Q: The target is a DUF6894 domain-containing protein from Hyphomicrobiales: MSIFYLHIRDGELLLADVEGQEFPDVEAAHAEAVRSAREMLAEKVKLGEIVDGQEIEIVDEAGDVVGLVPLKETFRVA

The starting design is a nanobody, numbered sequentially along its chain: QVQLVESGGGLVQPGGSLRLSCAASGFLFEYFNMNWVRQPPGKGLEWVSDINWKDGSATYVDSVEGRFTIIRDNDKKMVYLQMTSLKTEDTAVYYCAKDKTSHIPGDFDHEGQGTQVTVSS

How does it sit?

A: Every structure and outcome here is predicted, not measured. Binder L28 lies against target V26, H30 and G67, and its backbone hydrogen-bonds to that of target V66. Binder F27, F32 and T101 cover the target's V65 to G67 stretch, while binder K98 hydrogen-bonds to the V65 backbone. Binder H103 and H110 hydrogen-bond to target E55 and D64 respectively, and binder D109 sits near the similarly negative D64.

Q: Binder Y31 grazes target H30 and L68, and F32 covers target V65, V66 and G67. True or false: the Y31M/F32L mutant is predicted to bind less tightly than the start.

A: True, and it has no reliable docked position. The aromatic rings may supply a broad surface that the replacements lack. The start remains the working design.

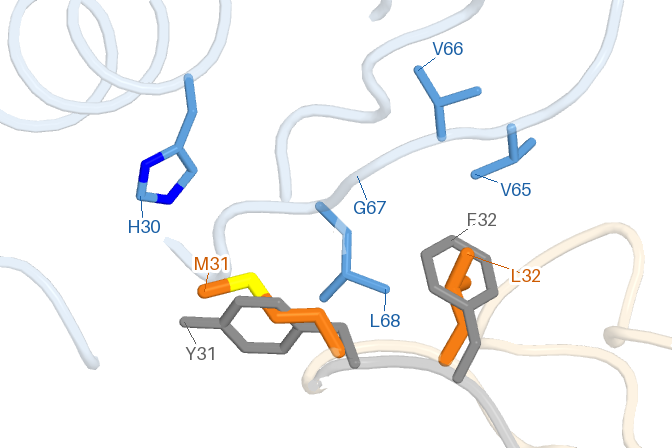
Y31M/F32L is shown by target H30 and V65 to L68, with old side chains gray, new ones orange and target residues blue. Here and below, any dashes link polar atoms that lie close in one sampled model; some don't hold up in repeat predictions, and the text doesn't count them.

Q: Binder K100 skims target V65, and D109 neighbors target D64. How does K100R/D109T look for binding?

A: Unremarkable, with predicted binding about unchanged, so it is not kept. R100 still skims V65. T109 removes the charge repulsion, but binder T101 and H110 lose their contacts, perhaps cancelling any benefit.

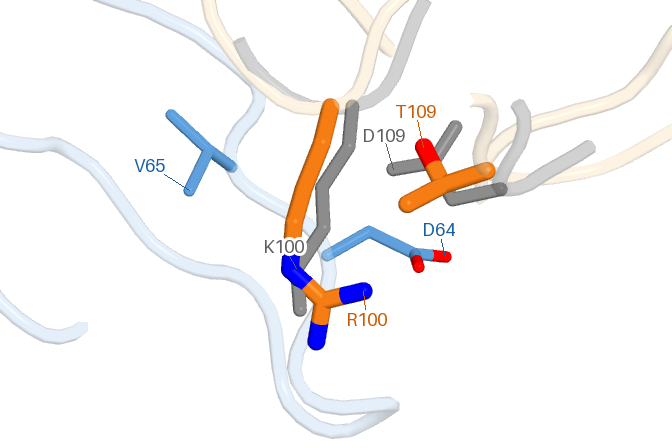
K100R/D109T is shown with target D64 and V65.

Q: I only have budget for mutants expected to improve binding. Binder S102 brushes target L68, and H110 hydrogen-bonds to target D64. Does S102P/H110R qualify?

A: It qualifies; predicted binding goes up, and this becomes the working design. P102 rests on L68, while R110 makes no lasting contact. Proline plausibly adds nonpolar surface and stiffens the loop, though the two changes cannot be separated here.

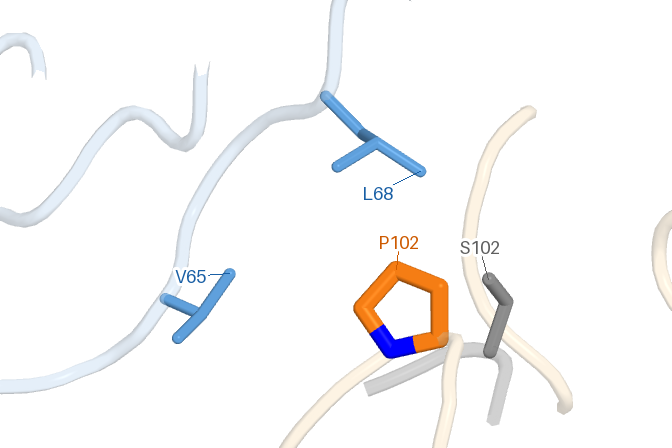
S102P is shown with target V65 and L68.

Q: Binder L28 meets target V26, H30 and G67, Y31 grazes target H30 and L68, and T101 touches target V65. True or false: L28G/Y31M/T101W weakens predicted binding.

A: True, by a wide margin. G28 keeps only the backbone bond. M31 reaches target H30 and G67, and W101 target E57 and V65, but binder H103 loses its hydrogen bond. The added contacts probably cannot make up for the missing leucine side chain.

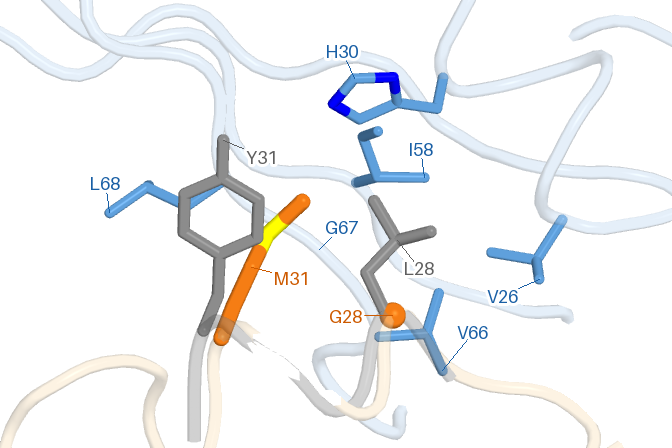
L28G/Y31M is shown with target V26, H30, G67 and L68.

Q: With binder L28 and F32 in their original seats, and H103 against target E55 and L68, how does L28V/F32V/H103R look?

A: Very poor; predicted binding deteriorates sharply, and the placement becomes uncertain. Valine is hydrophobic but may be too short at these sites, though arginine could share the blame.

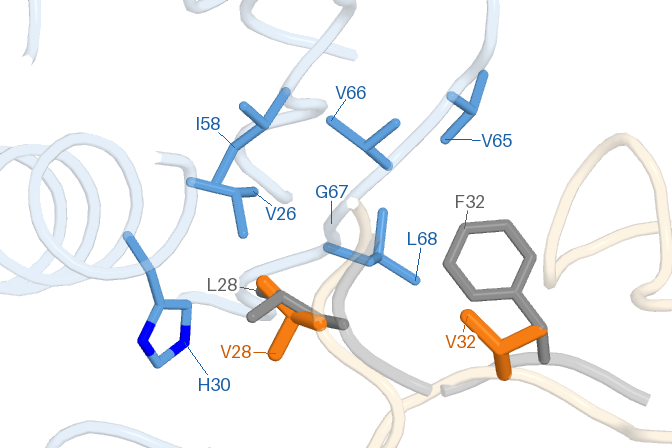
L28V/F32V is shown with target V26, H30 and V65 to L68.

Q: Binder F27, T101 and P102 rest on target V66, V65 and L68 respectively. Does F27V/T101N/P102S earn a place in the budget?

A: It doesn't; predicted binding goes down. V27 still meets V66, but N101 only grazes target E57, and S102 hardly reaches L68. Lost nonpolar contact seems to outweigh a new salt bridge between binder K77 and target E27.

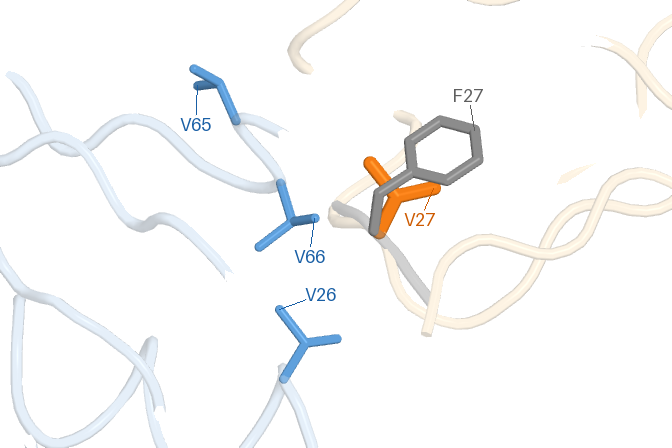
F27V is shown with target V26, V65 and V66.

Q: Take binder T101 alone, on target V65. True or false: T101M is expected to bind less tightly than the working design.

A: False; predicted binding is roughly equal, and threonine stays. M101 also lies on V65, and binder R110 gains a salt bridge to target D64. The longer side chain apparently offers V65 little extra.

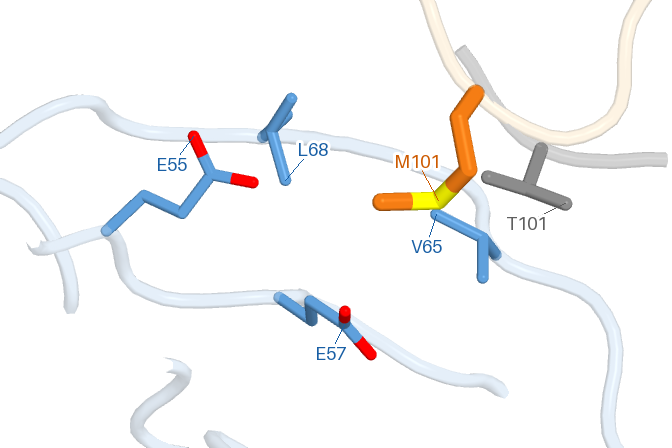
T101M is shown with target E55, E57, V65 and L68.

Q: Binder F29 has no consistent contact with the target. How does F29L look?

A: Promising: predicted binding improves, and the working design takes it. L29 makes no steady contact either, but binder Y31 settles on target L68 and R110 forms a salt bridge with target D64. The effect seems indirect, perhaps through the shape of the loop carrying binder L28 and Y31.

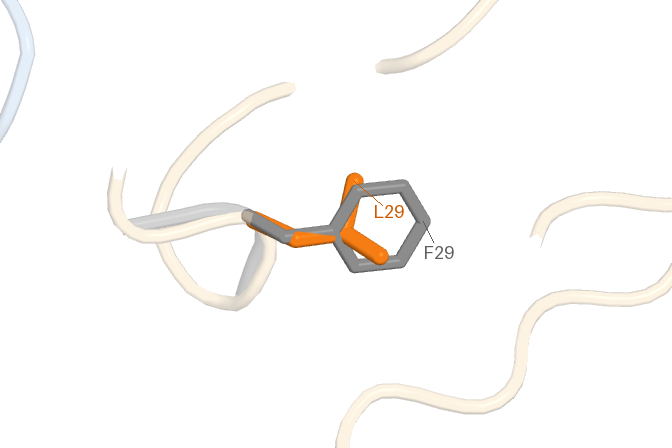
F29L is shown with no target residue near enough to draw.

Q: Binder F32 covers target V65 to G67, and R110 now pairs with target D64. Is F32T/R110M worth the budget?

A: It isn't; predicted binding falls. Neither new residue holds on to the target, although binder K100, T101 and P102 gain contacts with V65. Losing the ring, the charge pair or both could explain it.

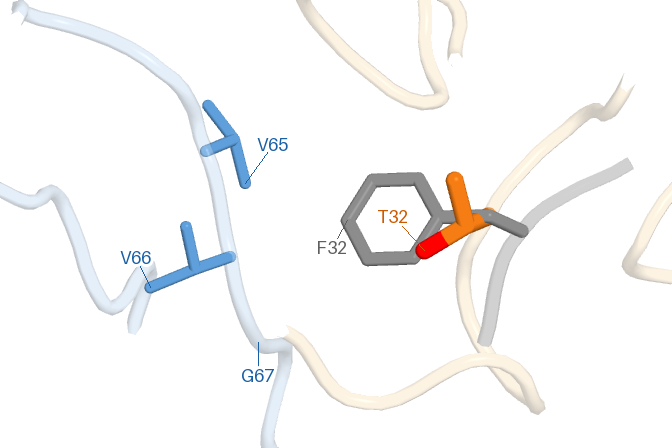
F32T is shown with target V65, V66 and G67.

Q: Binder Y31 leans on target L68, and R110 on target D64. True or false: Y31S/R110K loosens predicted binding.

A: True, it is modelled to bind less tightly. K110 keeps the salt bridge without the packing, and S31 only brushes target G67 and L68. Both probably bury less surface.

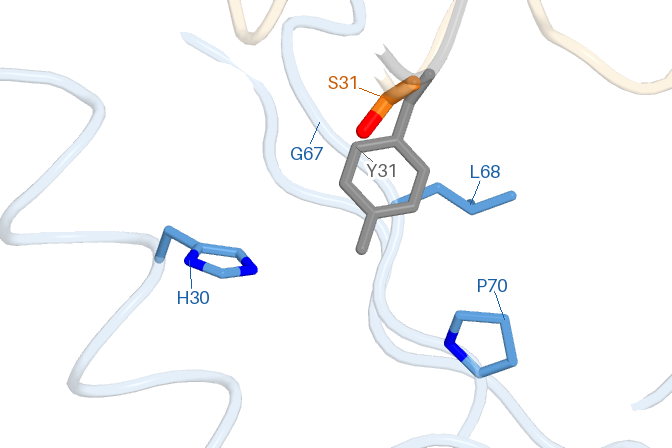
Y31S is shown with target H30, G67, L68 and P70.

Q: Binder I104 has no stable partner on the target. How does I104T look?

A: Unremarkable, with computed binding about level, so it is set aside. T104 has no partner either, which may explain the tolerance. Elsewhere, binder T101 gains packing on target V65, while binder R110 loses its packing on target D64.

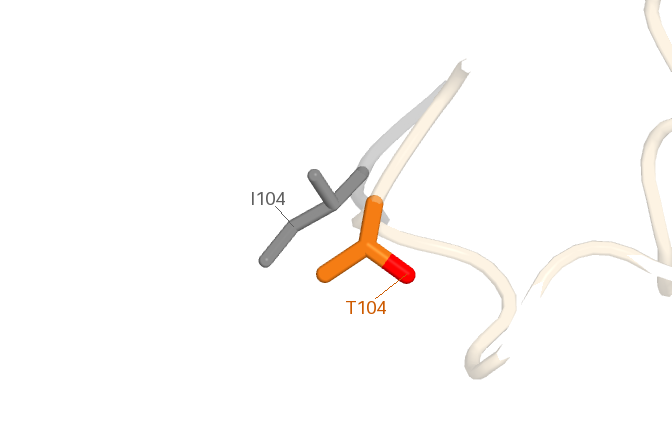
I104T is shown with no target residue in drawing range.

Q: Binder L28 nestles among target V26, H30 and G67, K100 skims target V65, and H103 bonds to target E55. Does L28H/K100I/H103Q qualify for the budget?

A: It doesn't; predicted binding drops steeply, with no dependable arrangement of the complex. Polar histidine may fit the leucine's site badly, though the other changes could contribute.

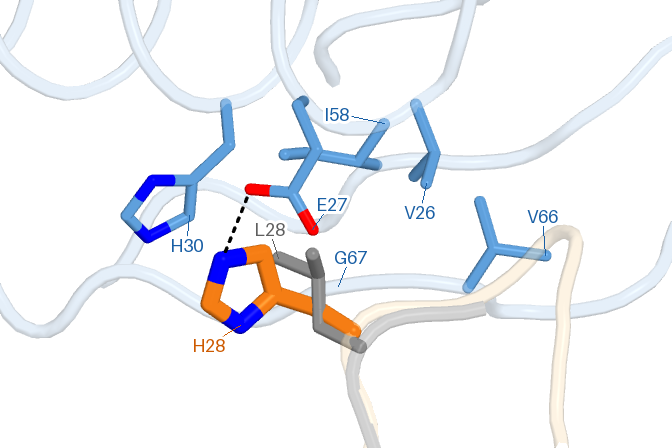
L28H is shown with target V26, H30, V66 and G67.

Q: Binder G26 lightly touches target V26 and V66, while L28 and F32 meet at target G67. True or false: G26D/L28E/F32H is predicted to bind less tightly.

A: True, far less tightly, and no clear binding position emerges. A likely cause is putting polar groups over nonpolar surface while adding negative charge near an acidic target.

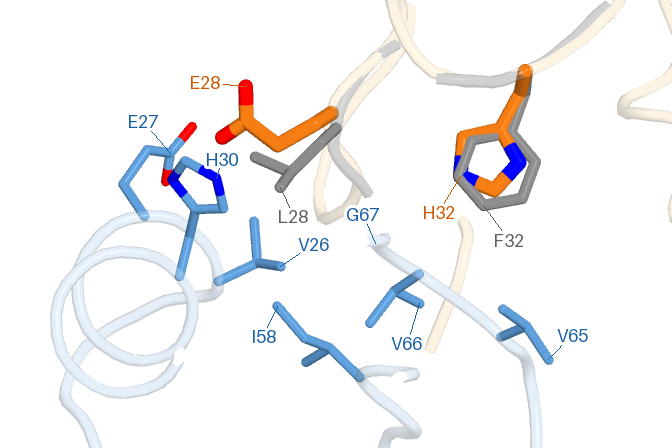
L28E/F32H is overlaid on the earlier design's pose, with target V26, E27, H30 and V65 to G67.

Q: Binder Y31 rests on target L68, and D109 remains near target D64. How does Y31K/D109N look?

A: Poor; predicted binding deteriorates. K31 only grazes target L68 and E73, N109 has no steady partner, and binder R110 stops packing against D64. Relieving the repulsion apparently does not repay the lost packing.

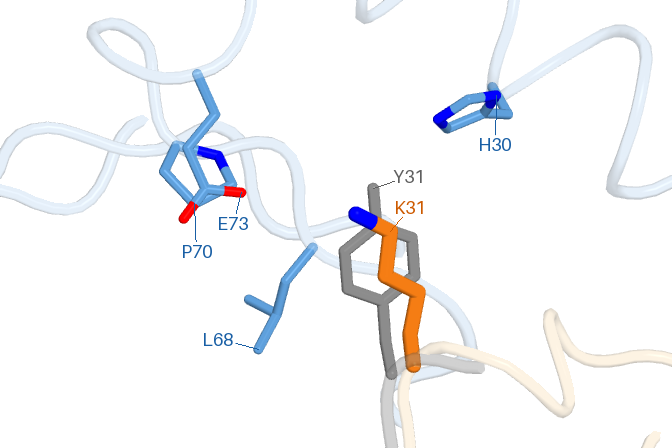
Y31K is shown with target H30, L68, P70 and E73.

Q: Binder K100 skims target V65, I104 has no partner, and R110 pairs with target D64. Does K100R/I104T/R110H make the budget?

A: It does; predicted binding rises, and all three enter the working design. H110 lies against D64 and hydrogen-bonds to it, and binder T101 regains V65. R100 and T104 add no contacts. Histidine may suit D64 in this setting, but no mutant isolates it.

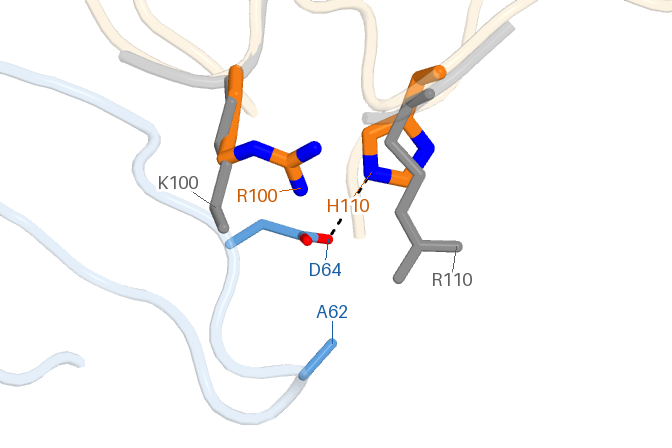
K100R/R110H is shown with target A62 and D64.

Q: Binder G26 brushes target V26 and V66, F27 lies on V66, and T101 on target V65. True or false: G26P/F27L/T101P weakens predicted binding.

A: True, greatly. The new residues keep similar contacts, and the binder's N-terminus gains hydrogen bonds. However, binder K98 loses its bond to the V65 backbone, and binder W53 loses a contact with target L68. The prolines may distort their loops.

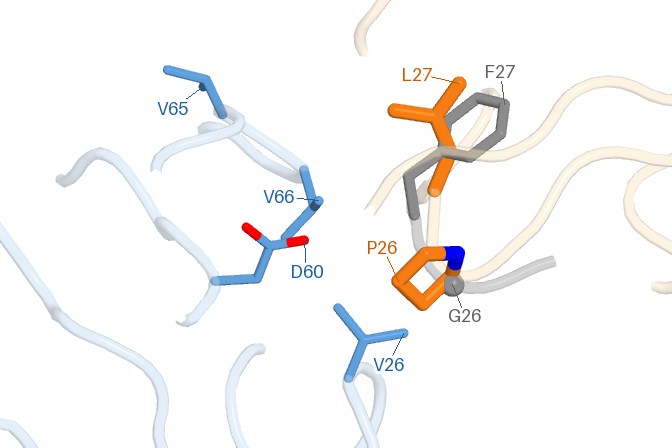
G26P/F27L is shown with target V26, D60, V65 and V66.

Q: Binder L29 has no partner, R100 skims target V65, and D109 neighbors target D64. How does L29F/R100K/D109T look?

A: Very poor; computed binding deteriorates sharply. The new residues scarcely meet the target, yet binder Y31 and W53 leave target L68, and H110 loses its hydrogen bond. That fits an indirect role for position 29, without proving it responsible.

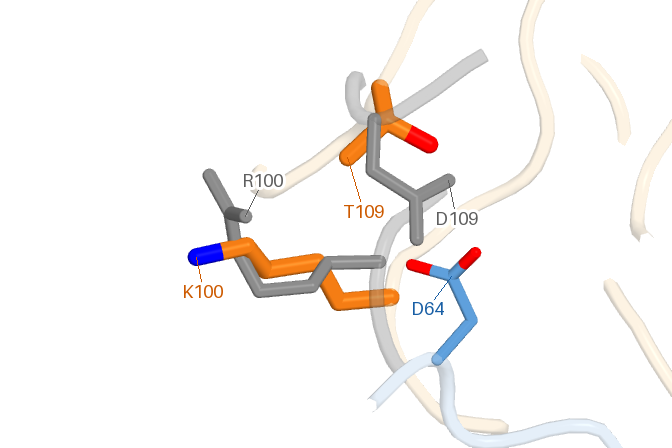
R100K/D109T is shown with target D64.

Q: Binder G26 only just reaches target V26 and V66. Does G26F merit the budget?

A: It doesn't; predicted binding is flat. F26 touches them just as lightly, so the ring probably buries little. Binder Y31 gains a hydrogen bond to target H30, with no evident benefit.

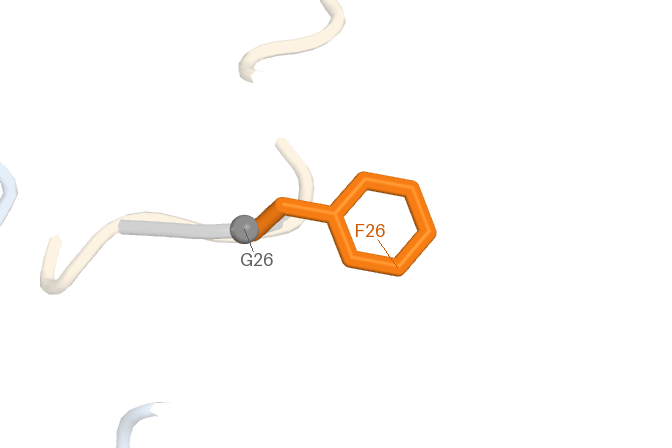
G26F is shown with no target residue close enough to draw.

Q: Binder W53 rests on target L68. True or false: W53G is expected to bind less tightly.

A: False; predicted binding is roughly equal, and the change is not kept. G53 loses the contact, but binder Y31 engages target H30 and binder K54 forms a salt bridge with target E73, possibly compensating.

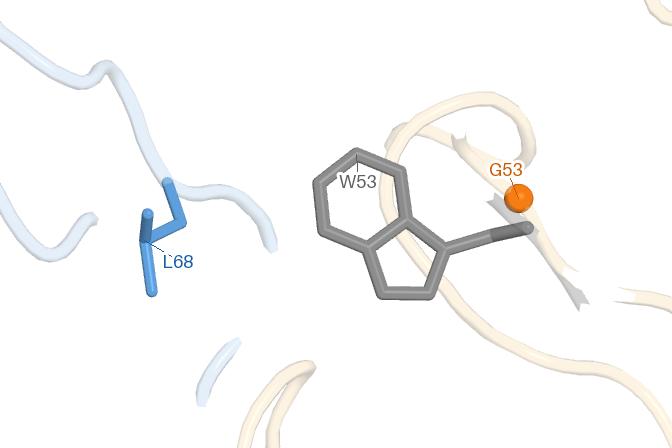
W53G is shown with target L68.

Q: Which design comes out best overall?

A: The one carrying F29L/K100R/S102P/I104T, with position 110 back to histidine. It is predicted to bind far better than the start, with a confidently modelled interface: QVQLVESGGGLVQPGGSLRLSCAASGFLLEYFNMNWVRQPPGKGLEWVSDINWKDGSATYVDSVEGRFTIIRDNDKKMVYLQMTSLKTEDTAVYYCAKDRTPHTPGDFDHEGQGTQVTVSS

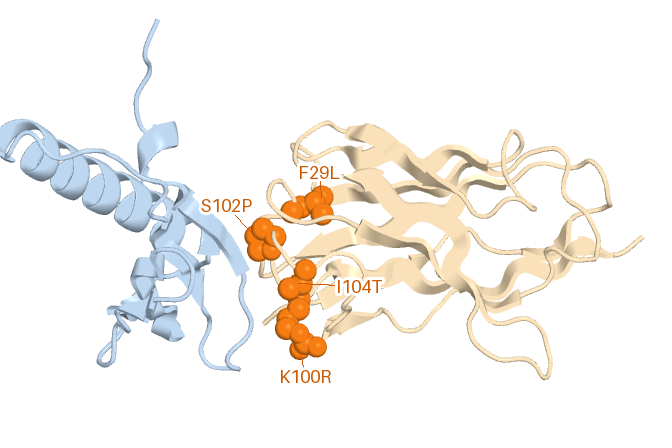
The final complex is shown with the target pale blue, the binder pale orange and the F29L/K100R/S102P/I104T side chains as orange spheres.

Q: What does this target want from a binder?

A: The predictions favor nonpolar cover over target V65 to L68 and the neighboring helix. On the binder, that means leucine at 28 and aromatic rings at 31 and 32, although these are only ever replaced alongside other changes. Binder F27 and P102 extend the cover, position 101 accepts threonine or methionine, and leucine at 29 seems to help indirectly. Around this patch, the favored design has hydrogen bonds from binder K98, H103 and H110 to the target's V65 backbone, E55 and D64 respectively.

The predictions argue against small or polar replacements at binder 28, 31 and 32, and against the combination with prolines at 26 and 101. No mutant that removes the charge of binder D109 improves predicted binding, and an extra salt bridge is no dependable substitute for close nonpolar packing.